The site on this archaeal ribonuclease HI asks a binder to handle several kinds of chemistry at once. Hydrophobic side chains lie among charged ones, and loops expose backbone groups that give up hydrogen bonds to water when they are covered. The starting point is a 66-residue minibinder with three helices.

Target sequence: MSCILFFDGACRGNPGPMAIGVVLMKNGKKLAELSKRLGIGTNNIAEWNALVEGLKLAMAHGCKELEVRGDSQLVIRQIKGQYMVKSDNLIPLFNEAKKLCCNFEKIDFKWINREENARTDTLSNDALDMKIREK

Starting binder: QEPTPEEVRRYAEMRRLIMEVGLAMGLKKYVIRKFIIIHIVDLEPYTDEKKHREAAAALLKKLVAQ

Folding the sequences together gives this model.
């Protein structure tokens, strides 16, 4: 089963409240979405959490071949083995992402422009806004 | 922290070596890319080239056997 995954992390302040947006696609159709508020952190922590949660979503939907798309050059370079992960805060997320990659027969990572990642940006920002209104 | 130019160059050489070894073993490129994602941090970065090739081949053979 071949899928395309989009991920985006958002953070208001650095550090500040974090949220993630994830879109899972198959054959040009949306298979699932995720919009979720996290705690306080940094932009890079939010992006790595979005990747990890996206990989879990794809695995839960039975994707065997996956193309992963994100607009964070740092995260994409790090997971592809182009850049080292040096931050103690990012290492556990990096290790979790690598473990999850083992579940796919084929996986590729692609950096995309922010304009190409608009839906996940909307999902992450909506998650940041929704908690304020509920209280 | 951003990686140093030397670290970037070292990782590029490691990826190139792994790709060469994997292709010589008859592996498809996407199999080798997945191996790089999972295992590049497990290769010793400063053995001589012969030892590096042997280490990469051993790890790739172990992955394929699974």
């Amino acid at each position: 089963m071949s899928c395309i995954l989009f991920f985006d992390g958002a953070c208001r302040g650095n550090p500040g409240p974090m949220a993630i947006g994830v879109v899972l696609m198959k054959n040009g159709k949306k298979l699932a979405e995720l919009s979720k508020r996290l705690g306080i952190g940094t932009n890079n922590i939010a992006e790595w959490n979005a990747l990890v949660e996206g990989l879990k979503l794809a695995m839960a939907h039975g994707c065997k071949e996956l193309e992963v798309r994100g607009d964070s050059q740092l995260v994409i370079r790090q997971i592809k083995g182009q850049y080292m992960v040096k931050s103690d805060n990012l290492i556990p997320l990096f290790n979790e992402a690598k473990k999850l990659c083992c579940n796919f027969e084929k996986i590729d990572f692609k950096w995309i422009n922010r304009e190409e990642n608009a839906r996940t940006d909307t999902l992450s920002n909506d998650a940041l806004d929704m908690k304020i209104r509920e209280k | 922290q951003e990686p140093t130019p030397e670290e970037v160059r070292r990782y590029a050489e490691m990826r190139r070596l792994i790709m060469e070894v994997g292709l010589a073993m008859g592996l498809k490129k996407y199999v080798i890319r997945k191996f790089i994602i999972i295992h590049i941090v497990d290769l010793e970065p400063y053995t001589d080239e012969k030892k590096h090739r042997e280490a990469a081949a051993a790890l790739l053979k172990k992955l394929v056997a699974q």

Every structure and binding effect described here comes from calculation, not measurement. Each round is compared with the parent sequence, the best design up to that point, and substitutions are always in the binder.

## Round 1: K29E+V41A

K29E+V41A is predicted to improve binding greatly. Binder position 41, on helix 2, rests against target F94 as either valine or alanine, while position 29 has no stable partner with either charge. A smaller side chain may let the helix sit more comfortably, or the charge reversal may suit this lysine-rich surface from a distance. The two effects cannot be separated here, and both substitutions enter the parent sequence.

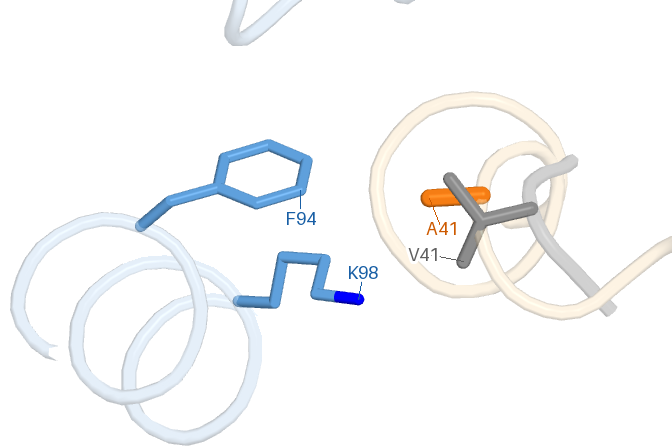
V41A near target F94 and K98, with the old side chain in gray, the new one in orange and target residues in blue. Dashes in these pictures mark polar contacts in a single prediction; the discussion ignores those that don't recur across predictions.

## Round 2: L63F

The calculation favors L63F, and it is carried forward. Neither leucine nor phenylalanine at this helix 3 position keeps contact with the target, so the interface does not explain the gain. A change in the binder's own packing is one possibility.

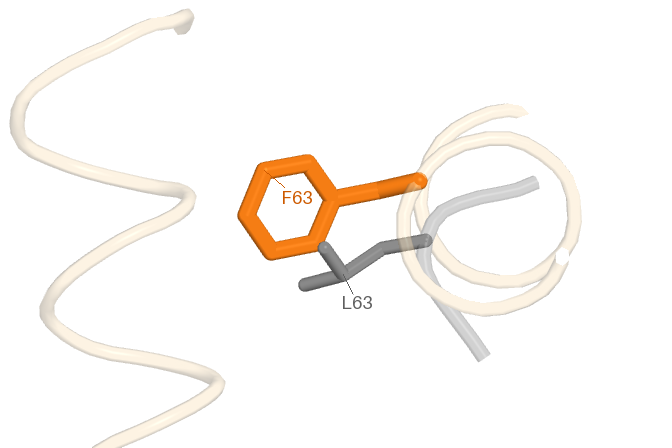
L63F, with no target residue near enough to be drawn.

## Round 3: E7D+I36M

E7D+I36M is predicted to bind much worse and is dropped. Aspartate, though one methylene shorter, preserves glutamate's packing against target M84 and salt bridge to K86. Methionine loses isoleucine's glancing contact with target K80 and G81, while binder I40 settles against that glycine. These modest shifts do not readily account for so large a penalty.

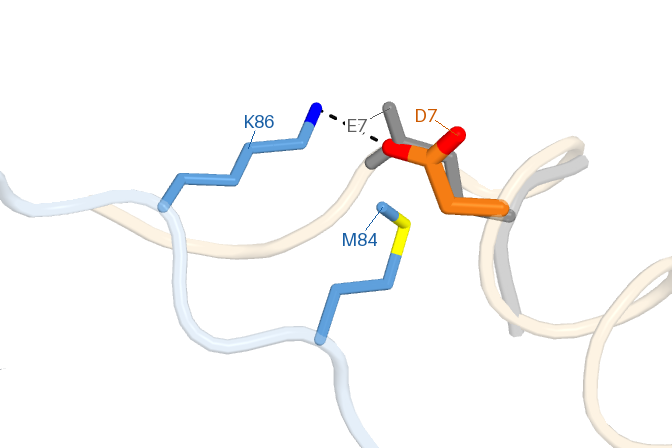
E7D beside target M84 and K86.

## Round 4: Y11V+A41I

Y11V+A41I is strongly disfavored by the calculation. The tyrosine lies across the target loop from G81 to M84, whereas valine reaches only Q82 and M84. Binder residue 41 switches from target F94 to M84, binder E7 loses its M84 contact, and binder R15 loses its hydrogen bond to the G81 backbone. The hold on the loop appears to loosen, though either substitution could be responsible.

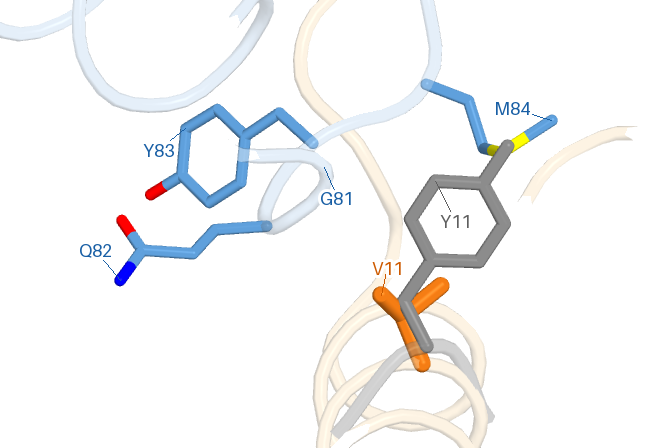
Y11V against target G81, Q82, Y83 and M84.

## Round 5: I37L

I37L is predicted to impair binding severely. Both isomers sit against target I79, C101 and F109, so no lost partner explains the result. This hydrophobic patch probably discriminates by shape, fitting isoleucine's beta branch better than leucine's more distant fork.

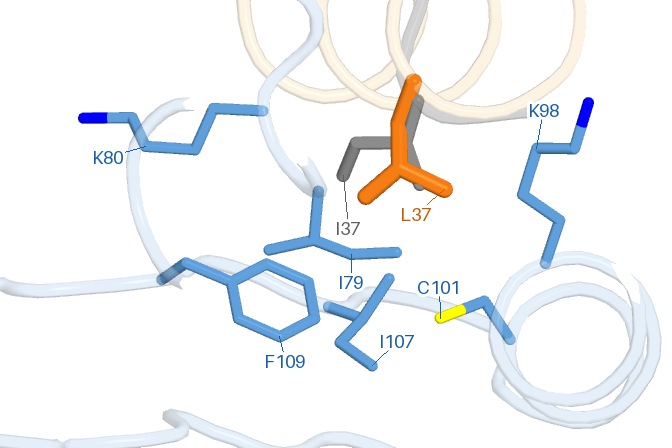
I37L among target I79, C101, F109 and their neighbors.

## Round 6: Q1S+Y11T

With Q1S+Y11T, the design is predicted to bind worse. Serine gives up the binder terminus's faint contacts with target N44, K86, S87 and L90. Threonine, like valine, keeps target Q82 and M84 but misses G81 and Y83, and binder E7 and A41 come away from target M84 and F94, respectively. The recurring pattern suggests that the broad aromatic ring matters, although position 11 has not been changed alone.

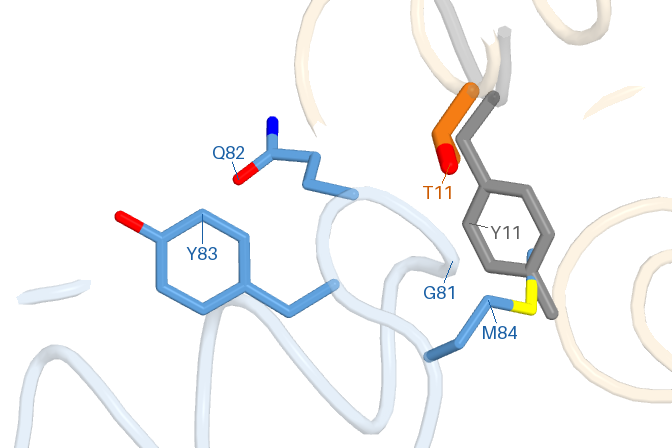
Y11T beside target residues G81 to M84.

## Round 7: I40L+H52F

I40L+H52F is predicted to bind better, and both substitutions join the parent sequence. Leucine packs against target G81, which isoleucine only grazed, and binder R15 now packs there too. Glycine leaves its backbone open to close approach, so better coverage is a plausible benefit. Binder position 52 makes no lasting target contact before or after, but could contribute through the fold.

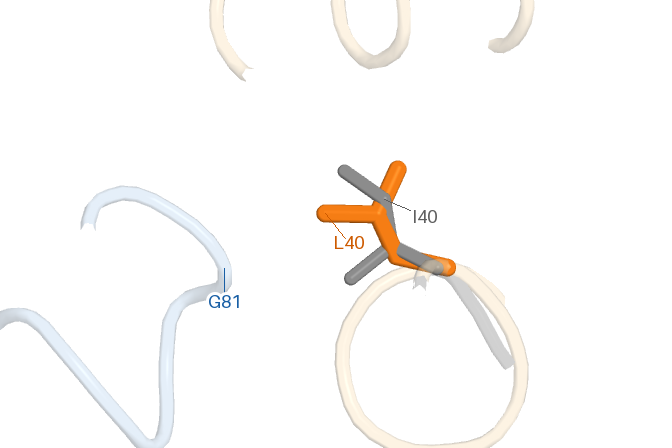
I40L next to target G81.

## Round 8: K34Q+L40I

The calculation heavily disfavors K34Q+L40I. Binder K34 hydrogen bonds to the backbone of target C102 and F104, where a helix ends and carbonyl oxygens should welcome a positive charge. Glutamine loses both bonds and leans on target K106 instead. Isoleucine still meets target G81, but binder R15 stops packing there, and binder R33 and I38 lose target D108 and C101, respectively. The lysine's removal looks the likelier cause.

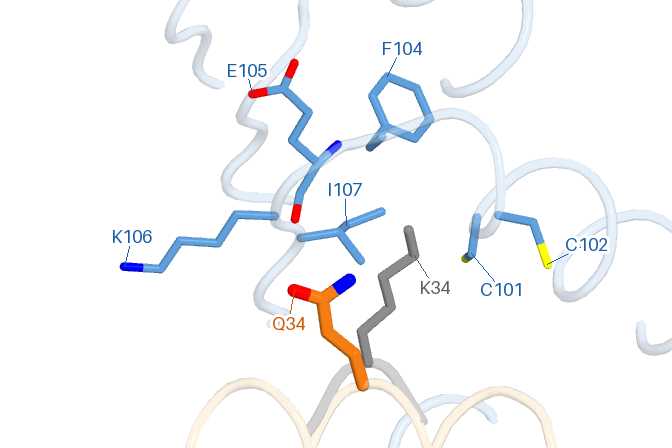
K34Q with target C102, F104, K106 and adjacent residues.

## Round 9: E7P

E7P is predicted to impair binding sharply. The variant cannot be placed reliably on the target, so its contacts are unknown. Proline cannot replace glutamate's salt bridge to target K86, and its constrained backbone may also disturb the start of binder helix 1.

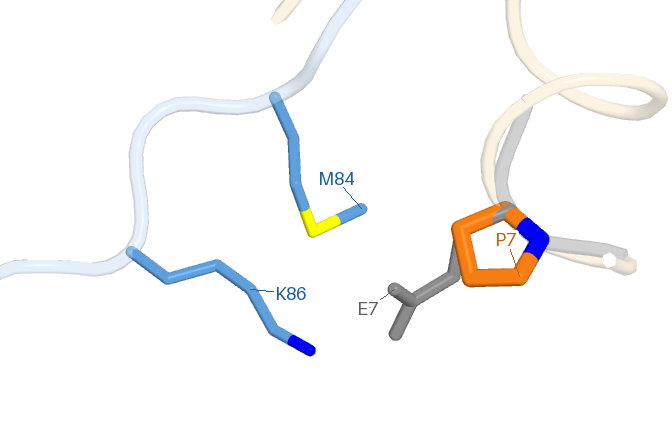
E7P laid onto the parent's pose, near target M84 and K86.

## Round 10: R33M+I36V

R33M+I36V gives a design predicted to bind far worse. Neutral methionine forfeits the salt bridge to target D108 and merely brushes K80. Removing arginine's positive charge from beside target K106 apparently does not compensate. Binder position 36 remains marginal, but changes extend further: binder P3 and V8 leave target Y83, and binder R15 moves its hydrogen bond from the backbone of G81 to that of K80. The salt bridge may help keep the interface in register.

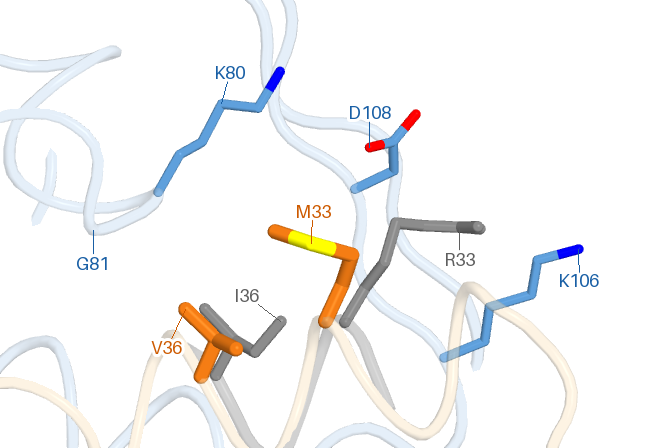
R33M+I36V with target K80, G81, K106 and D108.

## Round 11: R15E

R15E is disfavored by a wide margin in the calculation. Arginine hydrogen bonds to the backbone of target G81 and packs along G81 and Q82, while glutamate only skims Q82. A carboxylate cannot donate a hydrogen bond to a carbonyl, which probably explains much of the loss. On helix 2, binder R33 and I38 also part from target D108 and C101.

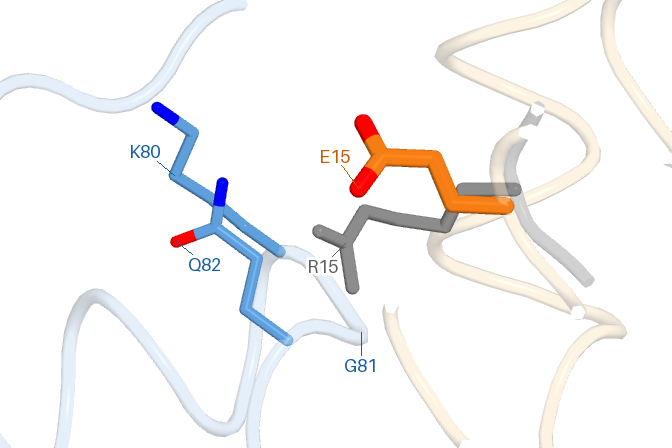
R15E facing target K80, G81 and Q82.

## Round 12: I37Y+I38W

I37Y+I38W is predicted to impair binding greatly. In the parent sequence, the two isoleucines together cover target I79, C101, C102 and F109. No dependable model of the new complex emerges, so crowding by the two large rings is only a reasonable guess.

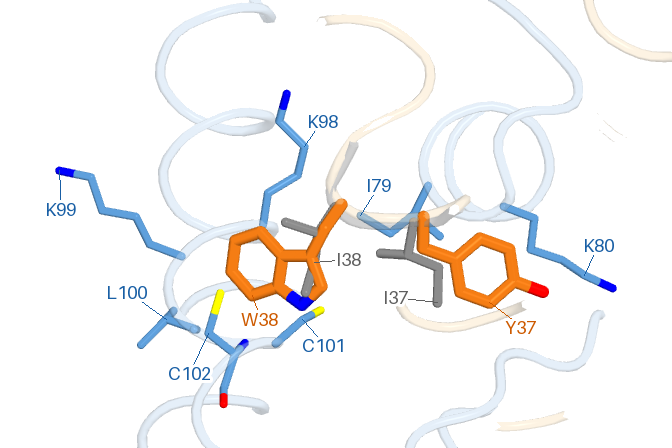
I37Y+I38W superimposed on the parent's pose, near target I79, C101, C102 and surrounding residues.

## Round 13: E7D+E29K

The calculation disfavors E7D+E29K. Aspartate again retains target M84 and K86, and binder position 29 still lacks a regular partner, so the contacts offer no explanation. The shorter acid may make a less comfortable salt bridge, or the restored lysine may be repelled by the target's lysines at long range.

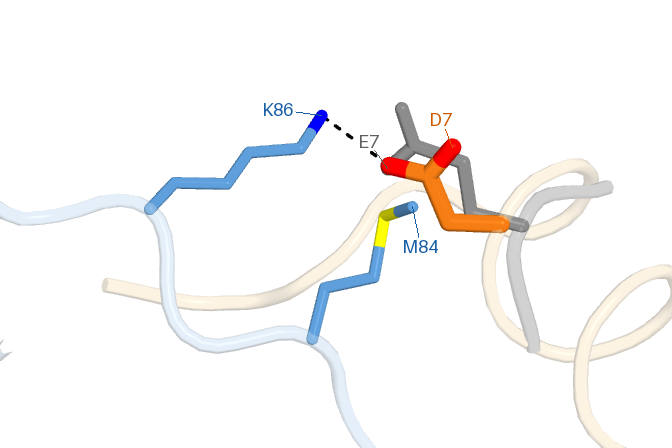
E7D with target M84 and K86.

## Round 14: R33K+I38H

R33K+I38H is predicted to bind much worse, and its position on the target is too uncertain to assign contacts. Lysine keeps the charge but lacks arginine's forked geometry for pairing with target D108. Histidine puts a polar ring where isoleucine covered target C101 and C102. Either change could be costly.

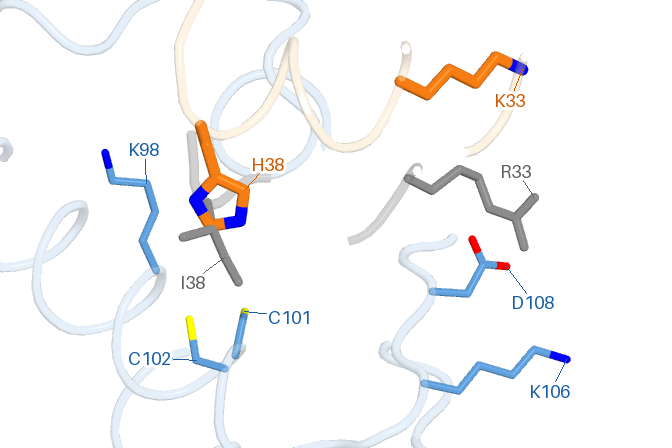
R33K+I38H near target K98, C101, C102, K106 and D108.

## Round 15: Q1Y+V8H

Q1Y+V8H is predicted to impair binding substantially. The new tyrosine packs against target K86, which glutamine hardly reached, but histidine trades valine's packing on target Y83 for slight contact with Q82 and Y83. An added contact at the terminus may be worth less than a compact hydrophobic one from helix 1.

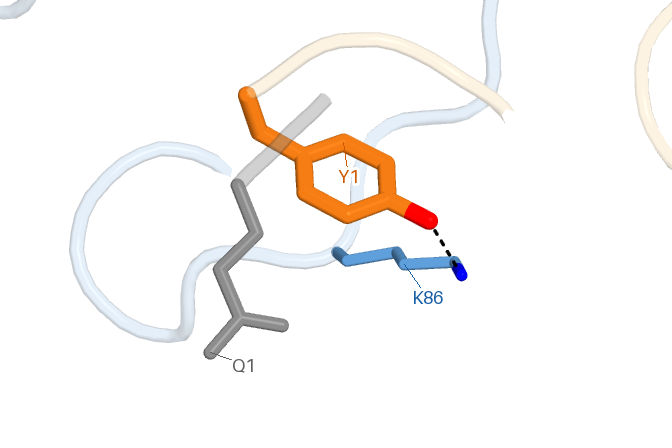
Q1Y beside target K86.

## Round 16: L40I+K51E

L40I+K51E leaves predicted binding essentially unchanged, and the parent sequence stands. Isoleucine stays against target G81, although binder R15 stops packing there, and binder position 51 has no persistent target contact in either form. Unless K51E masks a loss, position 40 accepts both isomers. That points toward K34Q as the problem in round 8 and cautions against crediting I40L alone in round 7.

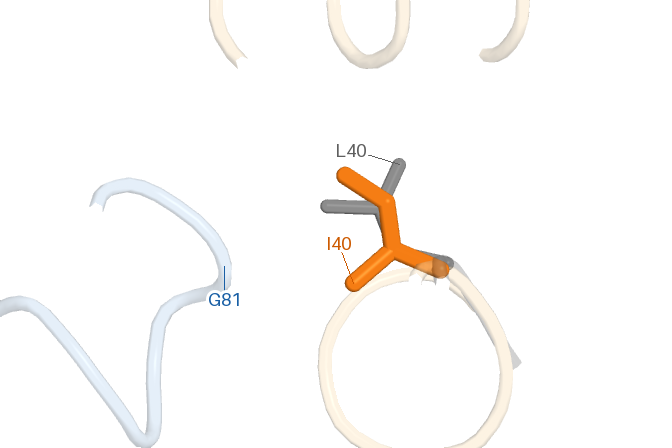
L40I next to target G81.

## What the target asks of a binder

The best design is the one from round 7, carrying K29E+I40L+V41A+H52F+L63F. Its interface is modelled with confidence, and it is predicted to bind far better than the starting binder.

Final sequence: QEPTPEEVRRYAEMRRLIMEVGLAMGLKEYVIRKFIIIHLADLEPYTDEKKFREAAAALLKKFVAQ

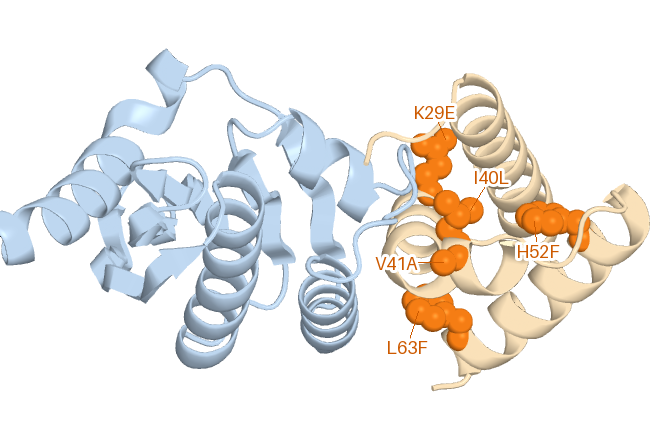
The final complex, with the target in pale blue, the binder in pale orange and side chains that differ from the start as orange spheres.

The predictions favor a binder whose first helix covers the target's G81 to K86 loop. On the binder, that means a broad aromatic ring at 11, an arginine at 15 to bond to the backbone, a glutamate at 7 for the salt bridge, and compact nonpolar residues at 3 and 8 against target Y83.

On helix 2, they favor isoleucines at 37 and 38 for the hydrophobic patch, arginine at 33 for target D108, and lysine at 34 for the backbone of target C102 and F104. Leucine or isoleucine serves at binder position 40. Binder E29, A41, F52 and F63 are worth retaining, though only F63 is tested alone.

The clearest things to avoid, because single substitutions show them, are proline at 7, glutamate at 15 and even leucine at 37. Paired substitutions also argue against shrinking 11, neutralizing 33 or 34, and placing rings at 8, 37 or 38. All the predicted gains come from the rim of the interface or beyond it, with the central side chains left as they are.